A nanobody against a YlxR domain-containing protein from Micrococcales

The surface covered by the binder on this YlxR domain-containing protein consisted of two helical stretches, the edge of a strand and loop residues near the C-terminus. No experiments were done: every structure was computed, and each effect was judged from a prediction model's rating of the interface.

Target sequence: MDGTDRTGPRARASHAEASTRHTSSKMEPVRTCVGCRVSDSRSALLRVVVGGPGALVPDLRRCLPGRGAWLHPTGDCFDLAVRRRAFGRALRVSVPLDTAAVAEWIATHEQTTNQPSPGNRP

Starting nanobody: QVQLVESGGGLVQPGGSLRLSCAASGIILEDYSVGWYRQAPGKQRELVARSYSTPLKLYADSVKGRFTISRDNDKSTVYLQMNSLKPEDTAVYYCNIARPGARGRYLFESWGQGTQVTVSS

The predicted pose of the binder on its target:
Amino acid sequence: MDGTDRTGPRARASHAEASTRHTSSKMEPVRTCVGCRVSDSRSALLRVVVGGPGALVPDLRRCLPGRGAWLHPTGDCFDLAVRRRAFGRALRVSVPLDTAAVAEWIATHEQTTNQPSPGNRP
Amino acid sequence: QVQLVESGGGLVQPGGSLRLSCAASGIILEDYSVGWYRQAPGKQRELVARSYSTPLKLYADSVKGRFTISRDNDKSTVYLQMNSLKPEDTAVYYCNIARPGARGRYLFESWGQGTQVTVSS
């Protein structure tokens, strides 16, 4: 039983009636976004890998071989990662990386999930 | 405090062009993420285009090649050039600015009041 949403009391979920227990609490793994450098659950992050010489690709099923980097799937975090040259550093490659495949994936998915935070106008 | 005022909307024939402007007061745009969204009657608001502090720009598939977002940081103004307009582009267009935060969230976000674009014969 993983914790609830980001707004719920995750730390108290152990008292969830389904778990007694004592079973060890299974927390989802945590990874650090290379863009904003803040940790989040792995499920909130996109894994990216080197998919060929100089090509950065999204790894949606988390099954591609090699070192991965983790990124919030938003244009803002992608922008920070590019500006900071974080992909090359995290993936330990010295060649320039073509990030187009990741940018395109983010553009498609950010358009469908990019919603205003609290404080929207009516 | 931030205010966003859109302008440039109107009635135009299919195939025509419009340029939307969004004047942002109370901020300096340079480090903000800026964008245009639209909402047609009975539909959810959708992203049209977004511009970031780097050259990255995102466009909805339905507008790629026809619309161009740009900004002029010195004038604190965001633009949307809309070419080859189609009836399905009819909507209220909203300017959005946001200050990025952690975890893919915005620390600050503001919306304009909207400007109507109508594409009709």
């Amino acid at each position: 039983m993983d914790g609830t949403d980001r707004t719920g009391p995750r730390a108290r979920a152990s008292h969830a009636e389904a778990s007694t227990r004592h079973t060890s609490s299974k927390m989802e793994p945590v990874r650090t976004c290379v863009g904003c450098r803040v940790s989040d659950s792995r499920s909130a992050l996109l894994r990216v890998v080197v998919g060929g010489p100089g090509a950065l690709v999204p790894d949606l099923r988390r099954c591609l071989p090699g070192r991965g980097a983790w990124l919030h799937p938003t244009g803002d975090c992608f922008d920070l990662a590019v500006r900071r040259r974080a992909f090359g550093r995290a993936l330990r490659v010295s060649v320039p990386l073509d990030t187009a495949a990741v940018a395109e994936w983010i553009a498609t998915h950010e358009q469908t999930t990019n919603q205003p935070s609290p404080g929207n106008r009516p | 405090q931030v205010q966003l005022v859109e302008s440039g909307g109107g009635l135009v024939q299919p195939g025509g062009s419009l340029r939307l402007s969004c004047a942002a007061s109370g901020i300096i745009l340079e480090d903000y993420s800026v964008g245009w969204y639209r909402q047609a009657p009975g539909k959810q608001r959708e992203l049209v285009a977004r511009s970031y502090s780097t050259p990255l720009k995102l466009y909805a598939d339905s507008v790629k090649g026809r619309f161009t977002i740009s900004r002029d940081n010195d004038k604190s103004t965001v633009y949307l050039q809309m070419n080859s307009l189609k009836p399905e582009d009819t909507a209220v267009y909203y300017c959005n600015i946001a200050r990025p935060g952690a975890r893919g969230r915005y620390l600050f976000e503001s919306w304009g009041q909207g400007t109507q674009v109508t594409v009709s014969s």

Residues were numbered sequentially along each chain, not by an antibody scheme. All swaps were in the binder. Each variant was built on and compared with the reference, the best design up to that point. The starting nanobody had no reliably modelled binding position.

Variant 1. T54I, L58F and Y59D changed CDR2 residues that had no assignable contacts. The variant scored below the starting design. Its position was also unresolved, so contacts offered no explanation.

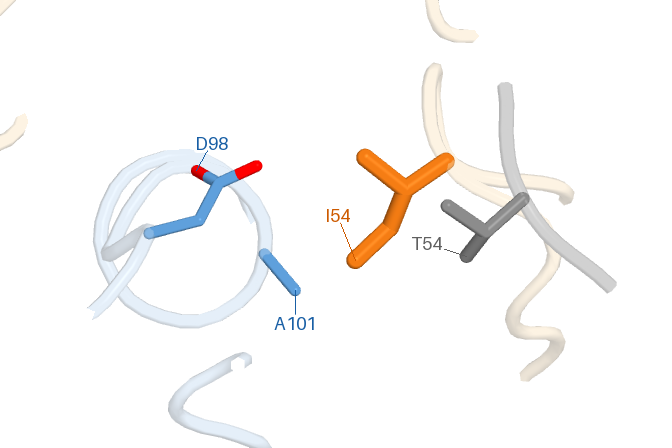
T54I near target D98 and A101, with the old binder overlaid on the new pose (old side chain gray, new orange, target blue). Dashes in these pictures mark polar contacts in a single prediction; a bond that most other predictions lack is treated as absent in the text.

Variant 2. G104R and F108D altered CDR3, again at residues without defined contacts. Predicted affinity was far higher, and both swaps entered the reference. Binder R104 lay against target C36 and H72 and hydrogen-bonded to the target N114 backbone, while binder D108 made no persistent contact. Arginine's long chain may have supplied an anchor that glycine could not, although the swaps were not separated.

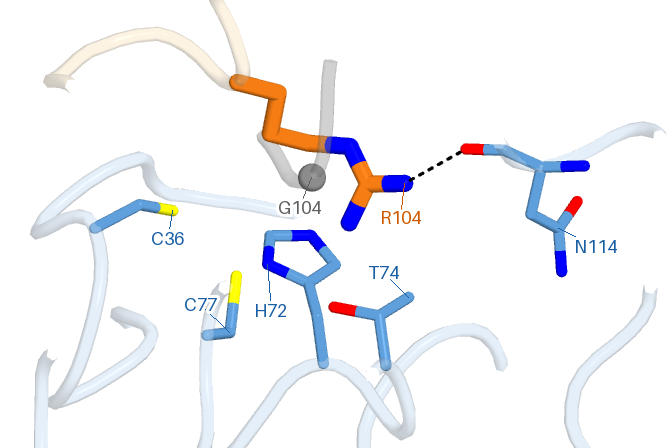
G104R with target C36, H72, T74, C77 and N114.

Variant 3. In CDR2, R50E replaced a hydrogen-bond partner of target Q115, and L58I a leucine resting on target E110, Q111, T112 and Q115. The predicted effect was strongly negative. The binder could no longer be placed with confidence, perhaps because glutamate reversed the charge and lacked arginine's donor groups.

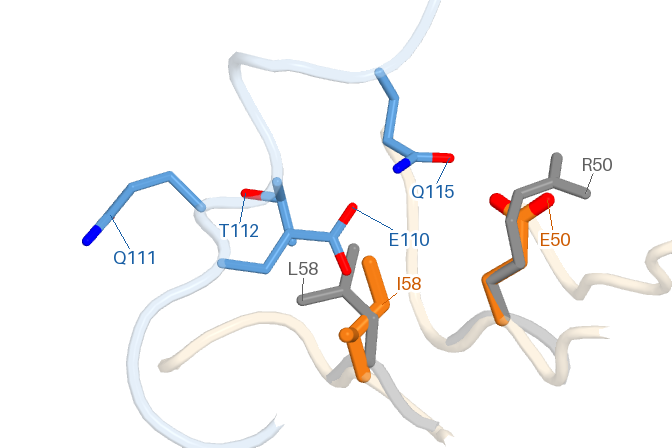
L58I and R50E, overlaid on the earlier pose, with target E110, Q111, T112 and Q115.

Variant 4. T54G, L58V and Y106S shortened three side chains. Binder T54 had touched target F78, D79 and V82, hydrogen-bonding to D79, and binder L58 had covered target E110 to T112 and Q115. In CDR3, Y106 had touched target D76 and P116 and hydrogen-bonded to D76 and Q115. The combination was computed to be highly unfavorable. No dependable pose remained, plausibly because so much contact surface was removed at once.

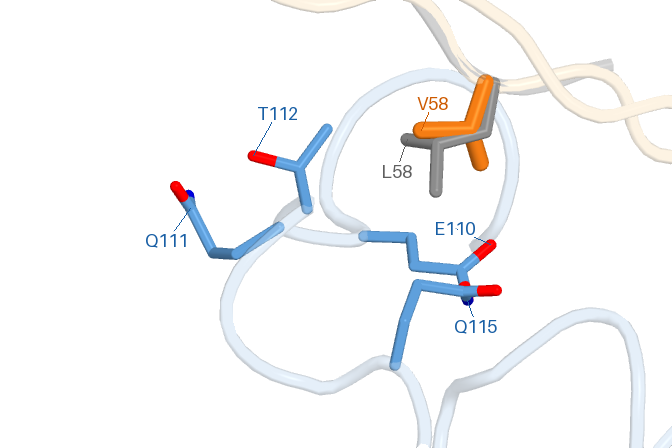
L58V, overlaid on the earlier pose, with target E110, Q111, T112 and Q115.

Variant 5. T54V removed the hydroxyl beside target D79, P100L replaced a CDR3 proline lying on target D76 and L80, and R104G removed the arginine at target C36, H72 and N114. This variant was far inferior by the score. The binder shifted, with V54 on target A101, L100 on target A103 and E104, and G104 in a backbone hydrogen bond with target A107. Loss of the arginine may have released the earlier pose.

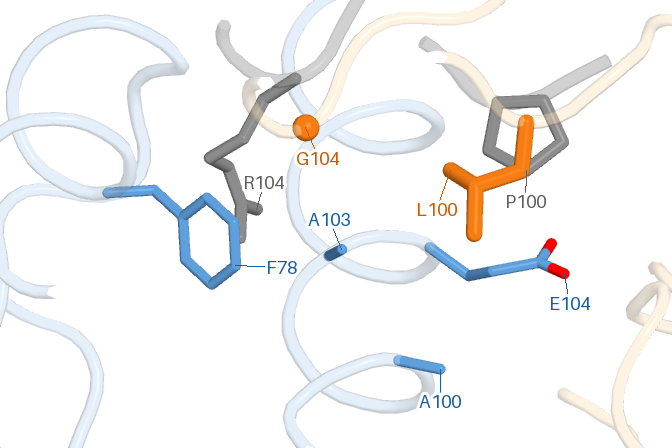
R104G and P100L with target F78, A100, A103 and E104, the old binder overlaid on the new pose.

Variant 6. S53R replaced a serine hydrogen-bonded to target D79, P100F the proline on target D76 and L80, and G101N a glycine grazing target C36 and L80. The result scored far below the reference, with no trustworthy pose. Arginine could in principle pair with aspartate, but the larger residues probably crowded a close-fitting surface.

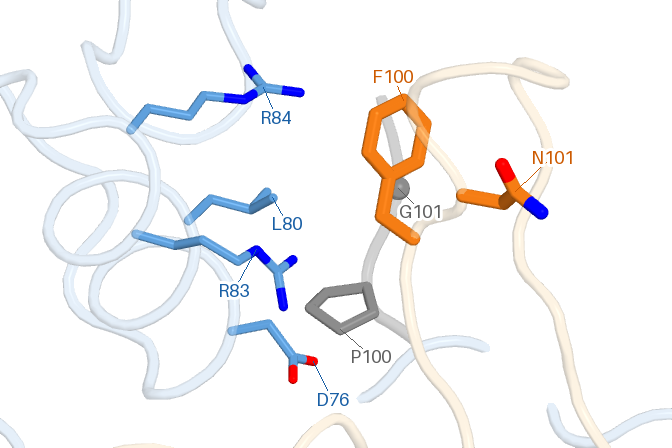
P100F and G101N, overlaid on the earlier pose, with target D76, L80, R83 and R84.

Variant 7. T54A, L58I and P100L changed the residues on target F78, D79 and V82, on target E110 to T112 and Q115, and on target D76 and L80, respectively. The predicted effect was positive, and all three were kept. Binder A54 retained its packing and backbone hydrogen bond, while I58 touched only target E110. Binder L100 kept proline's contacts and added a backbone hydrogen bond to target R83, and binder L56 reached target G75. Hydrogen bonds from binder Y52 to target E110, S53 to target D79 and Y106 to target D76 were lost, along with the side-chain bond at 54. A better fit against the helix may have outweighed these losses.

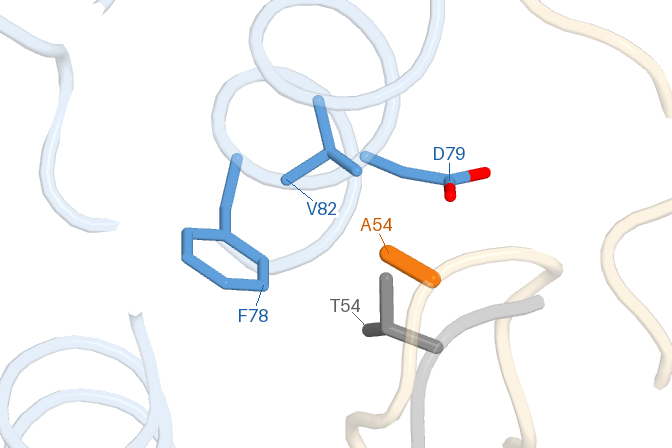
T54A with target F78, D79 and V82.

Variant 8. D31E lengthened a CDR1 residue that brushed target R83, while A98G and L107E changed CDR3 residues with no lasting contact. The variant was superior by the score and became the reference. None of the three gained contacts, but binder N96 met target P118 and binder R99 lay against target R83 despite their like charges. The benefit was probably indirect, perhaps through the shape of CDR3.

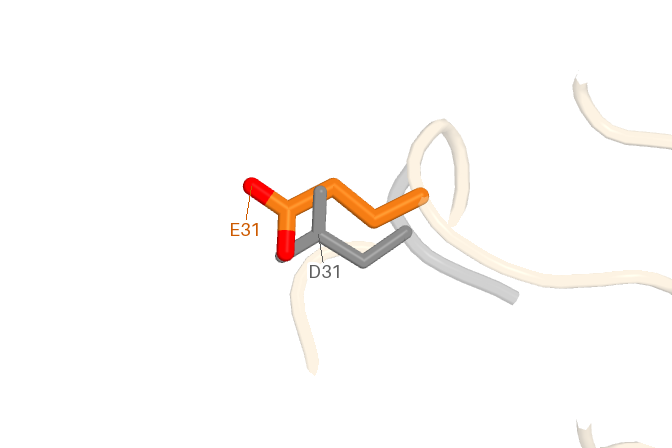
D31E, with no target residue near enough to be drawn.

Variant 9. S33T and K57F replaced residues in slight contact with target D79 and A107, respectively, and S53G a serine whose backbone hydrogen-bonded to target D79. Predicted affinity was much lower, and the placement became uncertain. Glycine can make the same backbone bond, so the contacts alone did not explain the drop.

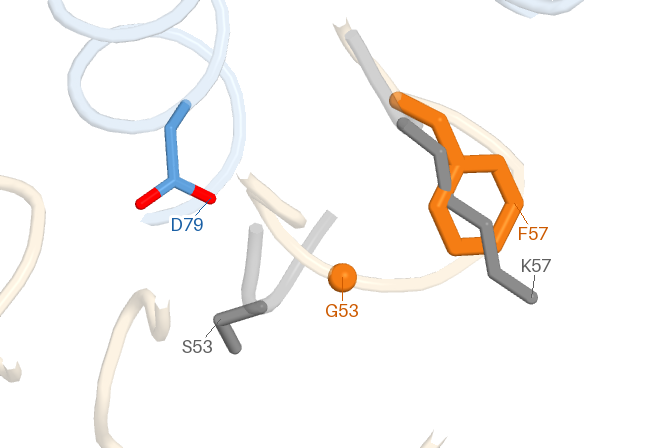
S53G and K57F, overlaid on the earlier pose, with target D79.

Variant 10. E31D and S33D changed CDR1 residues grazing target R83 and D79, respectively, and R104G removed the side chain now lying on target C36 and V38. The variant scored far below the reference and had no settled pose. Losing that packing and placing an acid near target D79 were both plausible causes.

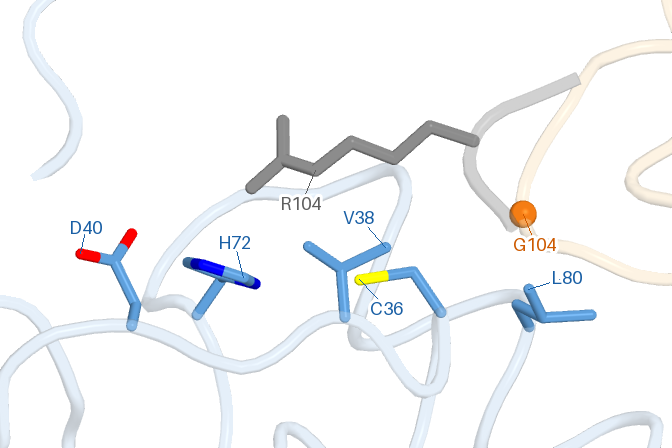
R104G, overlaid on the earlier pose, with target C36, V38, D40, H72 and L80.

Variant 11. A54T and I58L restored the original residues at target F78, D79 and V82 and at target E110, while L100I replaced the leucine on target D76, C77 and L80. The change was computed to be strongly unfavorable. Binder T54 matched alanine's contacts, L58 moved to target A107, and S53 regained its side-chain bond to target D79. Binder I100 kept target D76 and the backbone bond to R83 but lost C77 and L80, and the contacts of binder N96 and R99 disappeared. Isoleucine's branching near the backbone may have suited the helix poorly.

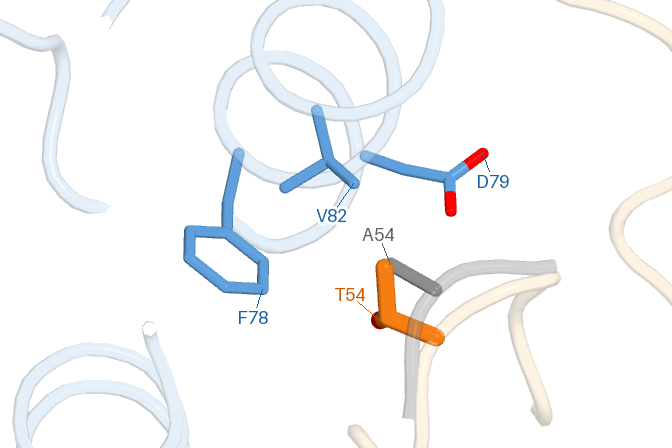
A54T with target F78, D79 and V82.

Variant 12. Y52H replaced a tyrosine that covered target G75, D76 and D79 and hydrogen-bonded to target Q115. L56T replaced a leucine among target G75, F78, A103 and A107. The predicted effect was large and negative, and no convincing pose was found. Histidine lacks tyrosine's reach, and threonine was probably too short and polar for the nonpolar patch.

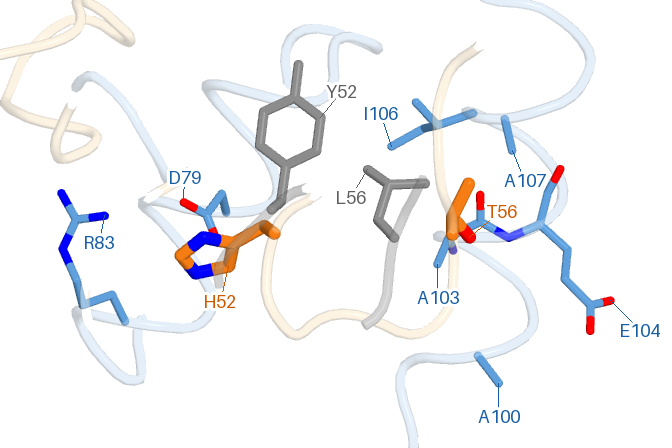
Y52H and L56T, overlaid on the earlier pose, with target D79, R83, A100, A103, E104, I106 and A107.

Variant 13. L56V shortened the leucine at target F78, L100F enlarged the one at target L80, and R103P changed a CDR3 residue without stable contact. The variant was much inferior by the score, with its position unresolved. Valine may have underfilled one site and phenylalanine overfilled the other, while proline could have distorted the loop.

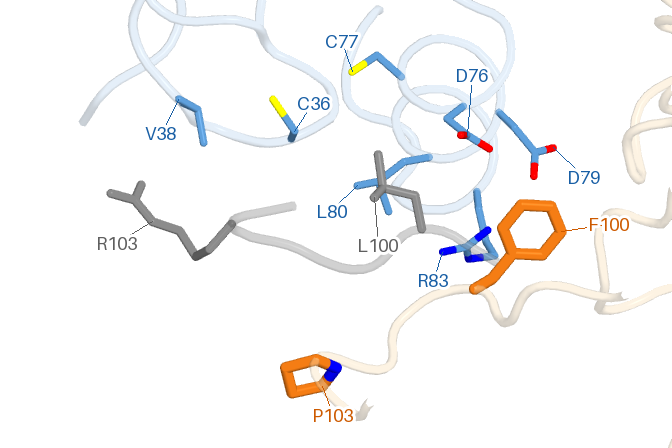
L100F and R103P, overlaid on the earlier pose, with target C36, V38, D76, C77, D79, L80 and R83.

Variant 14. S53Q replaced the serine at target D79, and G101L the glycine skimming target L80 and R83. Predicted affinity was far lower, and no reliable complex emerged. There may have been too little room for either longer side chain.

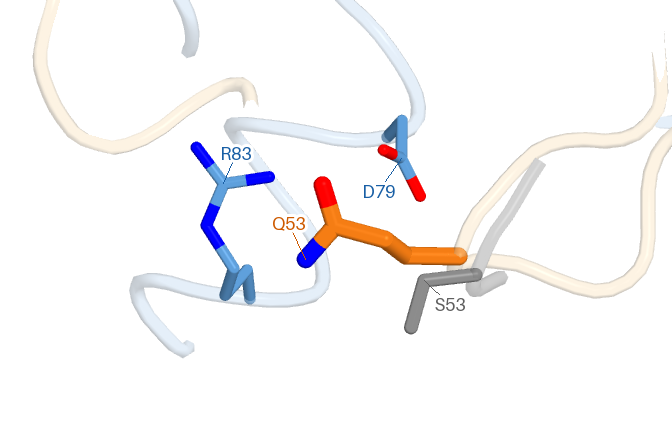
S53Q, overlaid on the earlier pose, with target D79 and R83.

Variant 15. Y52F removed the hydroxyl from the tyrosine bonded to target Q115, S53N enlarged the serine at target D79, and E109K replaced a CDR3 glutamate that touched target P118 and formed a salt bridge with R121. The set was computed to be very unfavorable, leaving the pose in doubt. A lost hydrogen bond, crowding or repulsion from target R121 could each have contributed.

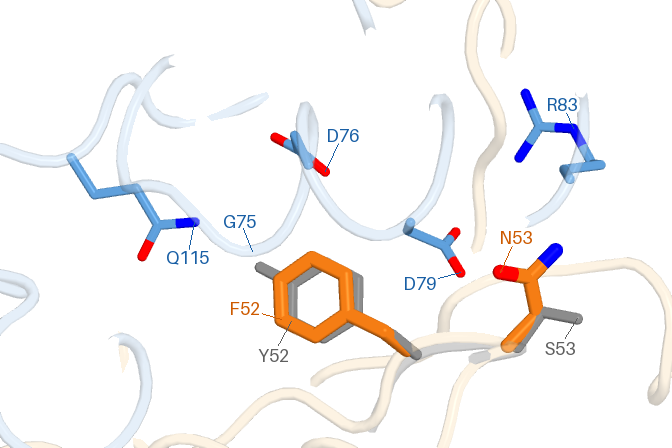
Y52F and S53N, overlaid on the earlier pose, with target G75, D76, D79, R83 and Q115.

Variant 16. S33K, I58Y and L100Q replaced residues grazing target D79, touching target E110 and lying on target D76, C77 and L80, respectively. The variant scored far below the reference and could not be placed reliably. Glutamine probably matched target C77 and L80 poorly, and the other swaps added bulk.

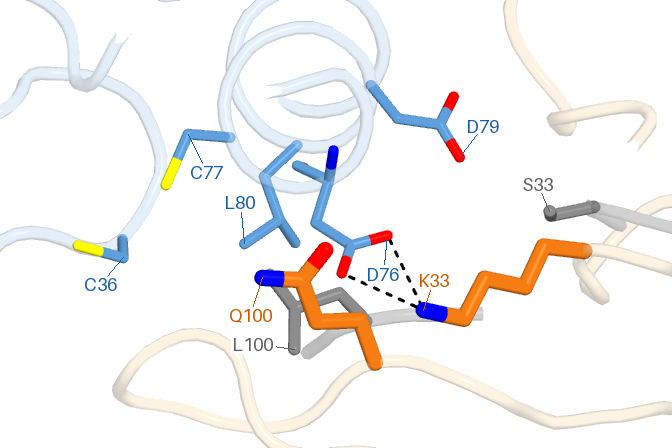
L100Q and S33K with target C36, D76, C77, D79 and L80.

Variant 17. E31R reversed the charge near target R83, L56S replaced the leucine at target F78, and E109L removed the partner of target R121. The predicted effect was sharply negative, with no well-defined pose. Serine likely left the nonpolar patch unfilled, and the loss of both acids may have added to the cost.

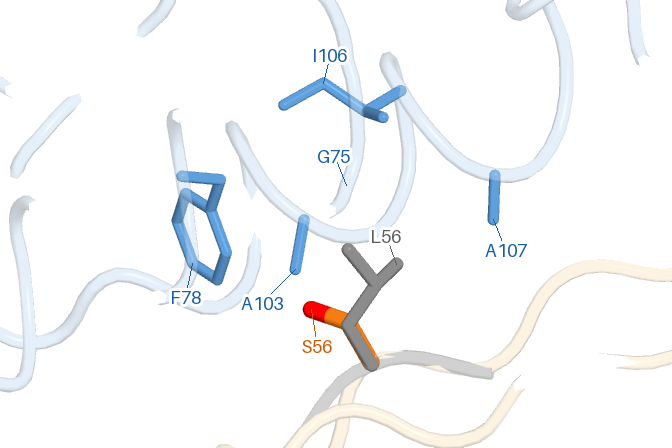
L56S, overlaid on the earlier pose, with target G75, F78, A103, I106 and A107.

Variant 18. Y59D replaced a tyrosine brushing target T112, R104K the arginine on target C36 and V38, and Y106F the tyrosine on target P118 and R121. Predicted affinity was essentially unchanged, and the reference stood. Binder K104 kept both neighbors, F106 kept target P118, and D59 made no persistent contact. Binder N96 and E109 left target P118, and the salt bridge to target R121 was lost, suggesting that these contacts were dispensable here.

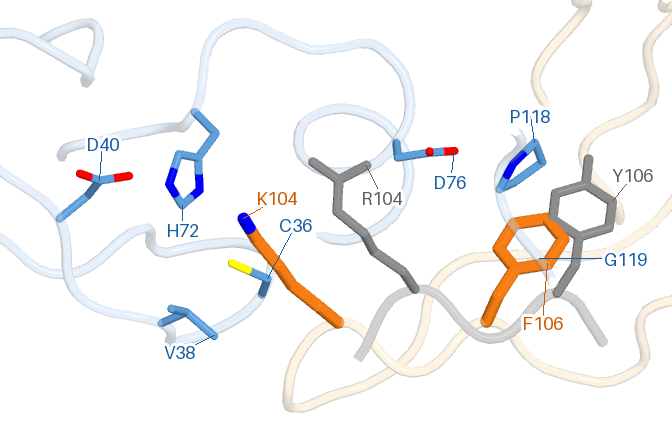
R104K and Y106F with target C36, V38, D40, H72, D76, P118 and G119.

The best design was variant 8, carrying D31E, T54A, L58I, A98G, P100L, G104R, L107E and F108D. It scored far above the start, with a confidently modelled interface.

Final sequence: QVQLVESGGGLVQPGGSLRLSCAASGIILEEYSVGWYRQAPGKQRELVARSYSAPLKIYADSVKGRFTISRDNDKSTVYLQMNSLKPEDTAVYYCNIGRLGARRRYEDESWGQGTQVTVSS

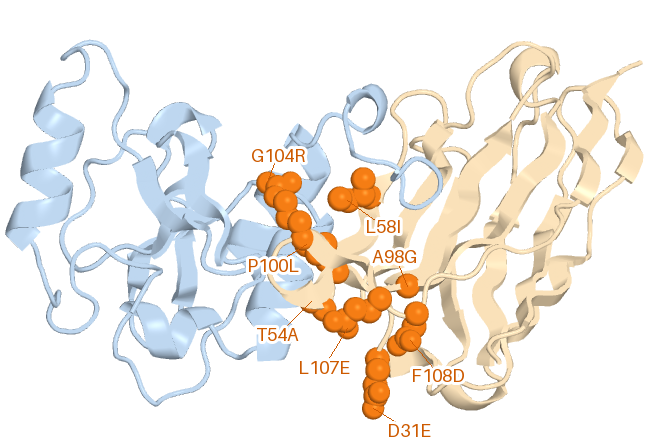
The final complex, with the target pale blue, the binder pale orange and the side chains that differ from the start as orange spheres.

The predictions favored a binder that gripped the target helix from G75 to R83 with CDR2 and CDR3, although grouped swaps left each individual preference an inference. In CDR2, they favored tyrosine at 52 for packing and a hydrogen bond to target Q115, serine at 53 and alanine at 54 close against target D79, and leucine at 56 on the nonpolar patch around target F78. In CDR3, they favored leucine at 100 on target C77 and L80, glycine at 101, and a long basic residue at 104 across target C36 and V38. Binder Y37, W111 and an aromatic residue at 106 covered target P118, while the salt bridge from binder E109 appeared optional.

Changes to avoid, by the same predictions, included replacing serine at binder 33 or 53, enlarging 101, shortening 56, returning 104 to glycine, and placing an aromatic, polar or beta-branched residue at 100. Overall, close steric fit appeared to count for more than additional hydrogen bonds.